# Side-chain swaps in a minibinder against a bacterial decarboxylase

The target is a bacterial 2-oxo-4-hydroxy-4-carboxy-5-ureidoimidazoline decarboxylase, with the sequence: MTVAELNALDRERFVEAIGWVFEHSPWAAERAWELRPFANIESLHAAMVAQVEAAKPEEQLALLRAHPDLGTRARMSTASTGEQAGAGLDRLNPEEFERLLALNSAYRAKFGFPFLFAVKGSSKHEILAALEQRLHSTPEQEHREALRQVYRIAEFRLRDLLAPAVSA

The starting design is an 84-residue minibinder: NMSEEEMKEEFEEVIELAYEVIEYAEEGDFDEAEKKLKEGIKLLFKTKAEMGDEPSEELIEYFLEAAQMLMEAYSRLQELRAQQ

Structure prediction before any mutation:
């Protein structure tokens, strides 16, 4: 599917096609549809991000809370199965997994949403280090950082969906 | 030499252990909840060792779901323990 094809869709079909790129938050795509036509993936992504940035704090928090815990993000879409493999999360040893459990639990207790980390191209050590570091952030800083991760995840999903085989 | 279906069954057992963690924790039996959590982690990684280097996408999904349920169970246990 191309951006030009998305531009031709009515609201319902547009949201059905890409509304899922923001976890359980189809309103980002629904509101962005009003800003069509989009020139490219970058402008489409930016338009949806603008809708999240303009959203009420409660809507932003609901978006953050809709995400699964770090270790299960492979279920974000069928197009994104490789995100978990690329992160090496399935390569954790038991001690590293127990450390992840403790850090994730402390993070959730402090901020009220799961730890979000765009995992494409990141190692298990980068993820654990990021979690340890971000646990020390203020709630305001972490809300902003978590949204940045959501935006990056949505970009990965859009590029996977809208990036068919290029010319050989 | 465990089959893919046997591995899926073991990951489903991990999920059941995660529910038991939550149940014991909600009853205030934190020692038993902790024992079930350790049992679940042990089974998760025993089964993971059987997956090999190139597991199917479906098998990876079973592993990740089991891991997620243990993470949720752990967090619930800690939450309830903190209310004590």
């Amino acid at each position: 599917m191309t951006v030009a094809e998305l531009n031709a869709l009515d609201r319902e079909r547009f949201v059905e096609a890409i509304g899922w790129v923001f976890e359980h938050s189809p309103w980002a795509a629904e509101r962005a549809w009003e800003l069509r036509p989009f020139a490219n993936i970058e402008s489409l992504h930016a338009a949806m991000v603008a809708q999240v940035e303009a959203a009420k704090p409660e809507e932003q928090l609901a978006l953050l809370r809709a995400h699964p815990d770090l270790g299960t993000r492979a279920r974000m879409s069928t197009a994104s199965t490789g995100e978990q493999a690329g992160a090496g999360l399935d390569r954790l040893n038991p001690e590293e997994f127990e450390r992840l459990l403790a850090l994730n639990s402390a993070y959730r207790a402090k901020f009220g949403f799961p730890f979000l980390f765009a995992v494409k191209g990141s190692s298990k050590h980068e993820i654990l280090a990021a979690l340890e570091q971000r646990l020390h952030s203020t709630p305001e800083q972490e809300h902003r950082e978590a949204l940045r991760q959501v935006y990056r995840i949505a970009e990965f999903r859009l590029r996977d969906l809208l990036a068919p085989a290029v010319s050989a | 030499n465990m089959s893919e279906e046997e591995m899926k069954e073991e990951f489903e057992e991990v999920i059941e252990l995660a529910y038991e963690v939550i149940e014991y924790a909600e009853e205030g039996d934190f020692d038993e909840a902790e024992k079930k959590l350790k049992e679940g982690i042990k089974l998760l990684f025993k089964t993971k060792a059987e997956m090999g280097d190139e597991p199917s996408e479906e098998l990876i999904e079973y592993f990740l779901e089991a891991a997620q349920m243990l993470m949720e169970a752990y967090s619930r246990l800690q939450e309830l323990r903190a209310q004590q």

The site centres on the target helix bearing F97, L100 and L101, next to a loop containing D90 and a stretch around D69 and T72. Binder helix 2 meets target F97 through I41, L44 and F45, while helix 3 brings A67, L70, M71 and Y74 against the same target helix. All structures and binding effects described here come from computational prediction rather than measurement.

Each variant is compared with the baseline, the best design so far, and its swaps are carried forward only if it improves on it. Residues belong to the binder unless marked as the target's.

## The helix 3 face and the target's D90 loop

The first variant combines K48H in helix 2 with M71S and E72D in helix 3, and computed binding goes down. H48 preserves the lysine's hydrogen bond to the backbone of target D90. M71 rests against target F97, L100, L101 and N104, whereas serine instead hydrogen-bonds to target D69 and N104. D72 gains a salt bridge to target R108 but sits near the like charge of target D69. The new polar contacts probably do not repay the lost hydrophobic packing.

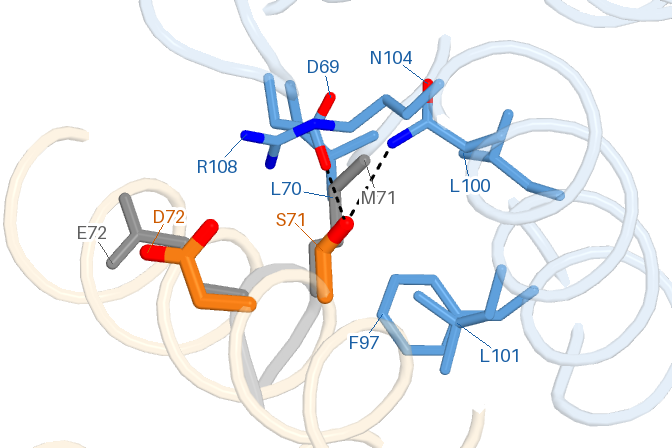
M71S and E72D beside target D69, F97, N104 and R108, with old side chains in gray, new ones in orange and target residues in blue. Each close-up shows one of several predicted models, with close polar atoms joined by dashes; the text counts only contacts that most of the models share.

Together, K38L, F45L and M71L are predicted to diminish binding severely. In the baseline, K38 has no lasting partner, F45 covers target L92, N93, P94 and F97, and M71 lies along the central helix. The variant cannot be placed reliably on the target. Leucine may fail to match either the broad ring or the flexible methionine, but the two effects cannot be separated.

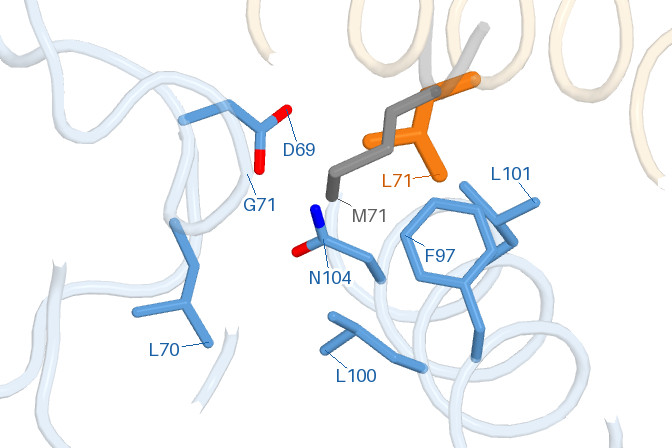
M71L with target F97, L100, L101 and N104.

With E61R, F63M and Q68T in helix 3, computed binding is essentially unchanged. Position 61 only grazes the target before and after, and M63 takes over the phenylalanine's contact with target D90. T68 exchanges a hydrogen bond to target T72 for one to the backbone of target G71 and lies against both, apparently an even trade.

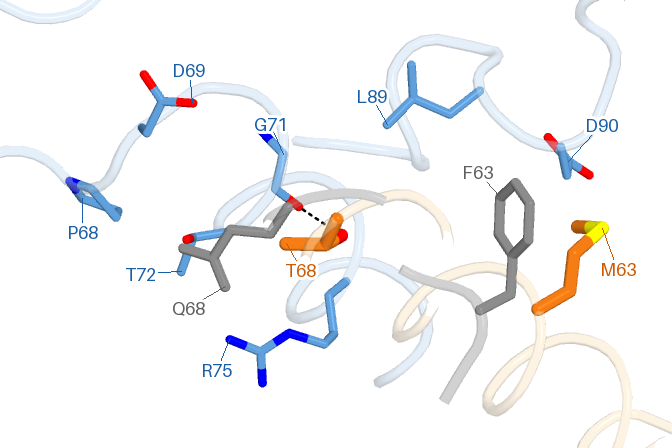
Q68T and F63M near target G71, T72 and D90.

The variant carrying E57V, M71H and Q78G is far less likely to bind, by the model. No dependable bound arrangement emerges. Since E57 and Q78 only brush the target in the baseline, a polar ring in the largely nonpolar seat of M71 is a plausible cause, although glycine could also weaken helix 3.

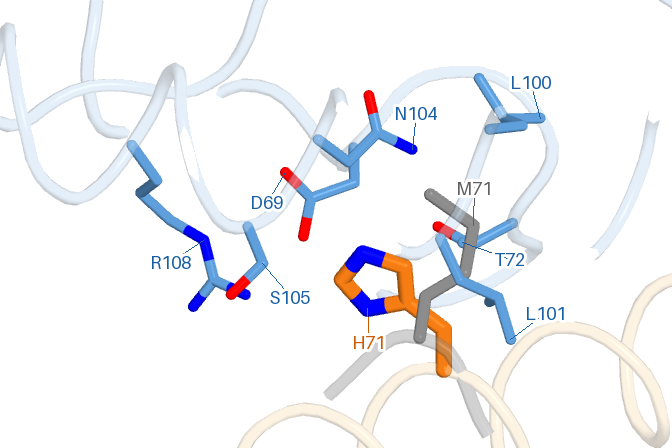
M71H among target D69, L100, L101 and N104.

Swapping in K48A, E65L and E72Q sends computed binding down. Alanine loses both the lysine's packing against target D90 and its hydrogen bond to that residue's backbone. Position 65 still has no steady partner and position 72 still skims target D69, so the lost link to the loop is the likeliest explanation.

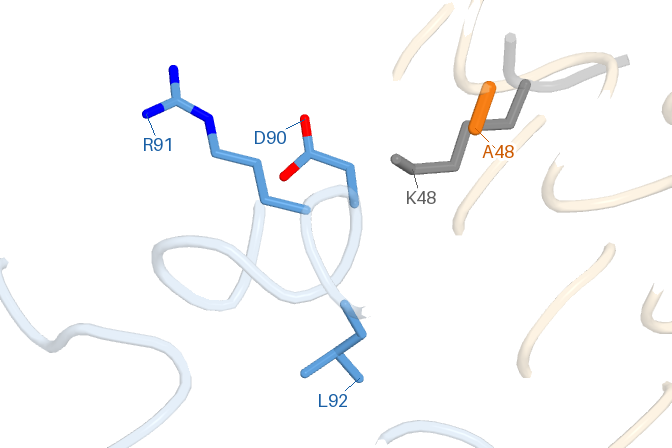
K48A opposite target D90, R91 and L92.

## The surface between target L89 and F97

The helix 3 swaps I60M, A67F and R81K are predicted to boost binding, and this variant becomes the baseline. Where alanine touches only target F97, F67 reaches target L89, L92, F97 and L100, plausibly filling a hydrophobic hollow. M60 gains contact with target D90, while position 81 remains uninvolved. Elsewhere, E61 settles against target R75 and Q68 hydrogen-bonds to the backbone of target T72. No single swap can be given the credit.

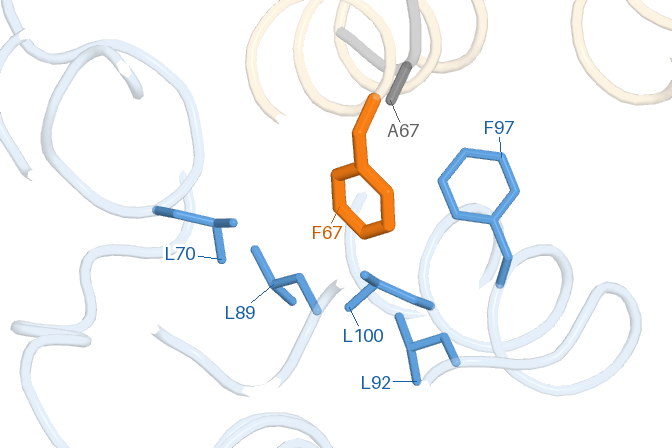
A67F with target L89, L92, F97 and L100.

On this baseline, E57P, F67I and S75D leave computed binding about level. Proline gives up only glancing contacts, but isoleucine retains just target F97 among the ring's partners. D75 forms a salt bridge with target R108, though it also approaches the like charge of target D69. Either the bridge offsets the lost packing or the ring is not indispensable.

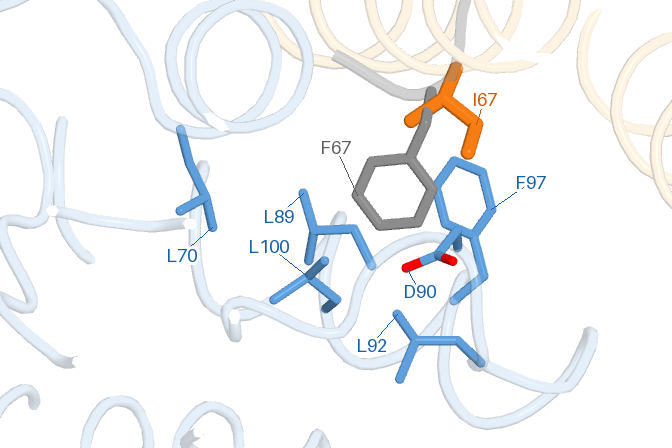
F67I beside target L89, L92, F97 and L100.

## From target T72 across to S105

Introducing E65K, Q68R and Q78L makes the design less likely to bind, by the model. Baseline Q68 hydrogen-bonds to the backbone of target D69, T72 and A74, whereas arginine merely leans on target G71 and T72. An amide can both donate and accept hydrogen bonds, which may suit this stretch better. Positions 65 and 78 make little contact either way, while K48 and M60 lose their packing against target D90.

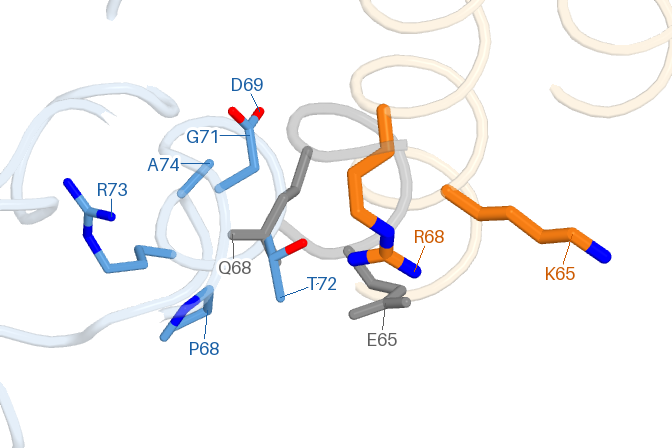
Q68R and E65K near target D69, G71, T72 and A74.

Computed binding also goes down with Y62F, F63M and L70A. Position 62 loses a faint contact, M63 still meets target D90, and A70 still meets target F97. However, I41 parts from target F97, and E61 and L64 from target R75 and A74, respectively. The smaller side chains may support their neighbours less well, although F63M was tolerated earlier.

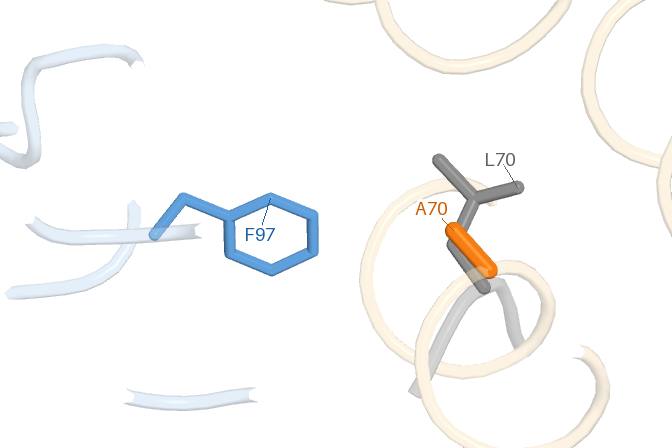
Binder swap L70A next to target F97.

The combination of Y62R, M71G and E72D is predicted to diminish binding sharply. M71 contacts target D69, L70, F97, L100, L101 and N104, while glycine scarcely reaches target L101. D72 loses the glutamate's salt bridge to target R73, and R62 finds no partner. The binder shifts, gaining helix 2 contacts with target P94 and E98. These seem poor compensation for emptying the centre of the interface.

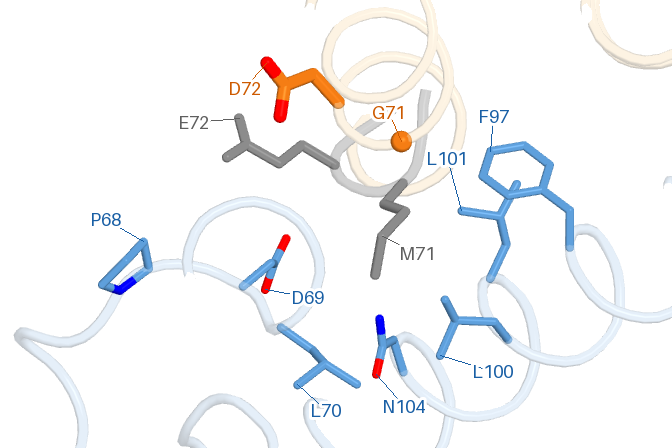
M71G and E72D with target D69, F97, L100, L101 and N104.

A variant with L44F, E61F and S75D is about as likely to bind as the baseline, by the model. F44 loses the leucine's contact with target F97, and F61 only skims target R75. D75 again pairs with target R108 and also hydrogen-bonds to target S105, so gains and losses may cancel.

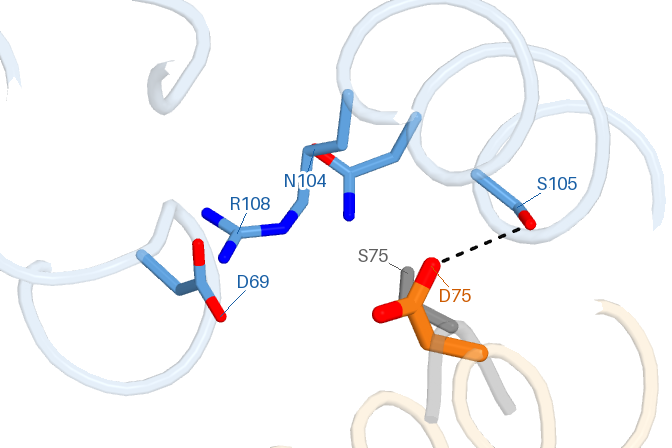
S75D near target D69, N104, S105 and R108.

With D53G, F63L and Q78E, computed binding falls. The swapped residues' own contacts do not explain this: loop position 53 remains unengaged, L63 still meets target D90, and position 78 still grazes target S105. The effect may be indirect, since F67 loses target L92 and L100, and E61 loses target R75.

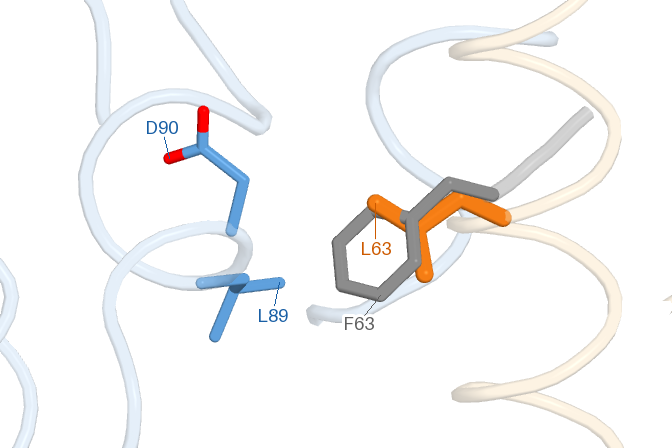
F63L beside target L89 and D90.

The swaps F67Y, L70Q and E72D are predicted to diminish binding. Tyrosine hydrogen-bonds to the backbone of target L89 and touches target G71 and F97, but surrenders packing against target L89, L92 and L100. Its hydroxyl may steer the ring away from these leucines. Q70 keeps contact with target F97, while D72 again lacks the bridge to target R73, another possible cost.

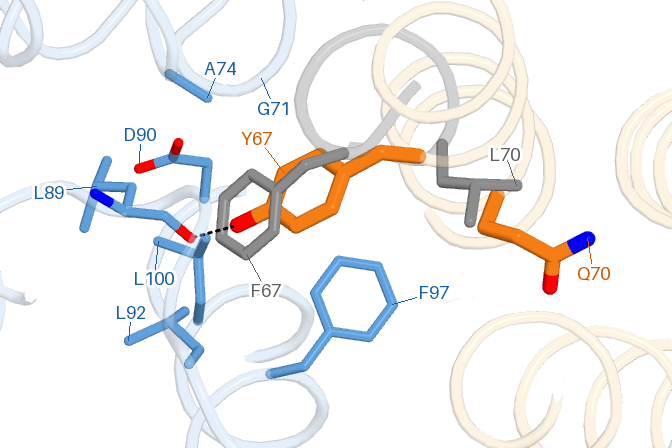
Binder swaps F67Y and L70Q with target G71, L89, L92 and F97.

## The flanks at target S105 and R75

Computed binding holds steady under L44M, E65N and Y74F. M44 retains target F97, and F74 retains target L101, A102 and S105, suggesting that the tyrosine's hydroxyl is dispensable. N65 gains contact with target R75, while K48 and M60 stop packing against target D90.

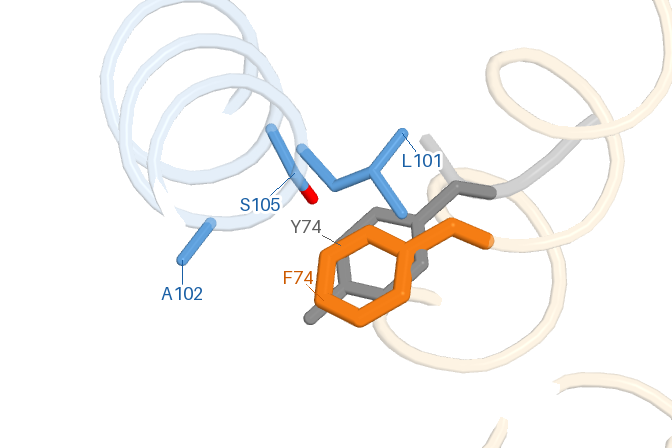
Y74F against target L101, A102 and S105.

The helix 3 swaps L64F, E65W and S75R make the design more likely to bind, by the model, and all three enter the baseline. F64 keeps the leucine's contacts with target A74 and L89 and adds target R75, T78 and D90. W65 also lies against target R75, and aromatic faces generally pair well with arginine. The binder's new R75 rests against target S105 and R108, despite sharing the latter's charge. Q68 trades backbone hydrogen bonds for other contacts with target G71 and T72. Broader packing probably explains the gain, though each swap's share is unknown.

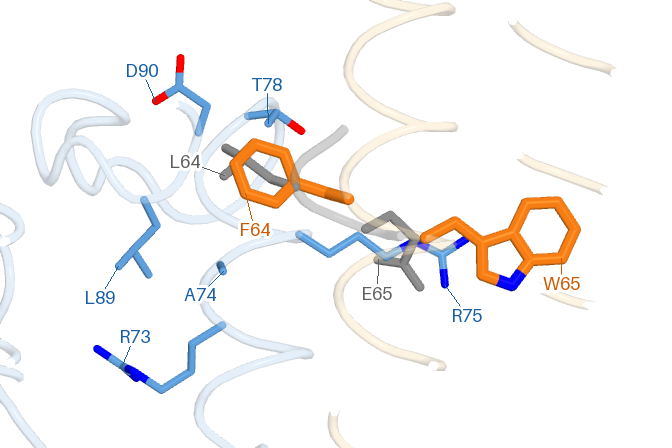
L64F and E65W with target A74, R75, T78, L89 and D90.

## Around target F97 and beyond the site

Applied to this baseline, L44F, F45G and F63Y drive computed binding steeply down. The model finds no trustworthy placement, so only the old contacts can guide interpretation. Glycine removes the ring covering target N93, P94 and F97 and may destabilize helix 2. L44F was tolerated earlier, which points toward F45G, although a tyrosine beside target D90 could contribute.

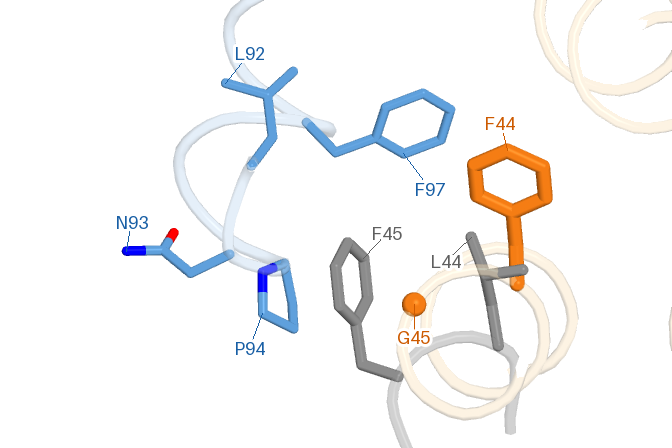
F45G and L44F near target L92, N93, P94 and F97.

The set A25S, E57P and L70Q has no appreciable effect on computed binding. Position 25, in helix 1, has no target partner, and proline removes only a slight touch on target A79. Glutamine meets target F97 as leucine does, suggesting that L70Q alone does not account for the earlier decline with F67Y and E72D.

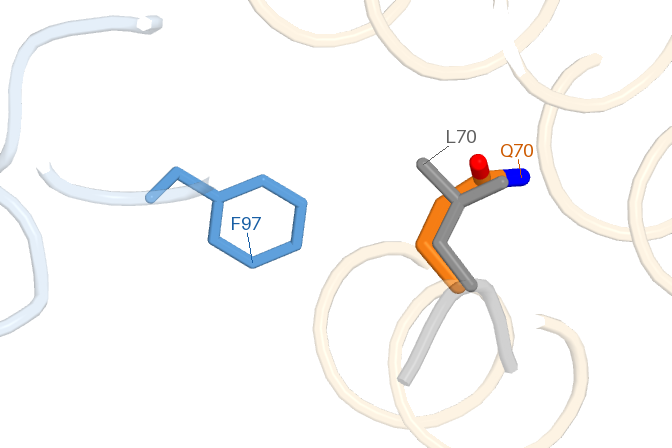
Binder swap L70Q beside target F97.

With N1S, E32M and E79K, the design remains about equally likely to bind, by the model. These positions, at the amino terminus and in helices 2 and 3, make no persistent target contact before or after. E61 loses its packing against target R75 without evident cost.

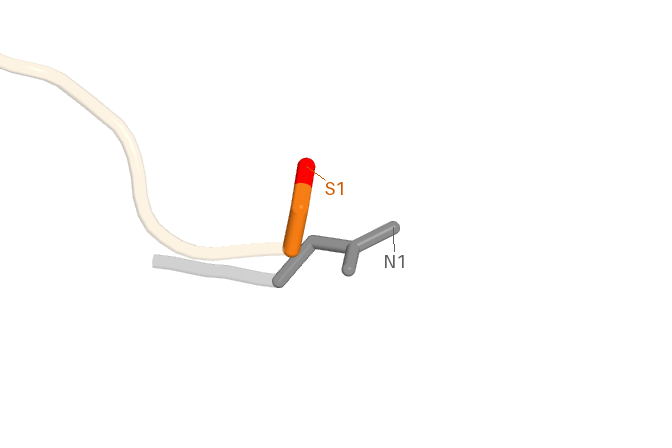
N1S, with no target residue near enough to be drawn.

## The interface as a whole

The best design carries I60M, A67F and R81K together with L64F, E65W and S75R. Its modelled interface is confident, and its computed binding is far above that of the starting design.

Final sequence: NMSEEEMKEEFEEVIELAYEVIEYAEEGDFDEAEKKLKEGIKLLFKTKAEMGDEPSEELMEYFFWAFQMLMEAYRRLQELKAQQ

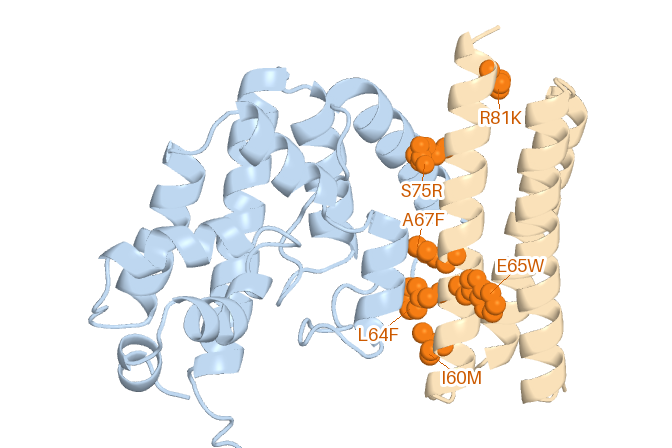
The final complex, with the target in pale blue, the binder in pale orange and side chains that differ from the start as orange spheres.

The predictions favor a hydrophobic centre over target F97, L100 and L101, with flexible methionine at position 71 and phenylalanine at 45, supported by I41 and an aromatic ring at 74. Position 67 suits a sizeable nonpolar residue, with phenylalanine reaching the most of this surface. Toward target R75 they favor aromatic side chains at 64 and 65. Around target D90 the preferred arrangement has M60, F63 and a hydrogen bond from K48, while position 68 suits a neutral hydrogen-bonding residue near target T72. Positions 44, 70 and 75 accept more varied chemistry.

Because the swaps come in groups, the cautions are inferences. The predictions disfavor alanine at 48, arginine at 68, tyrosine at 67 and aspartate at 72. Above all they favor leaving M71 and F45 intact, since every variant replacing either, even with leucine, lowers computed binding.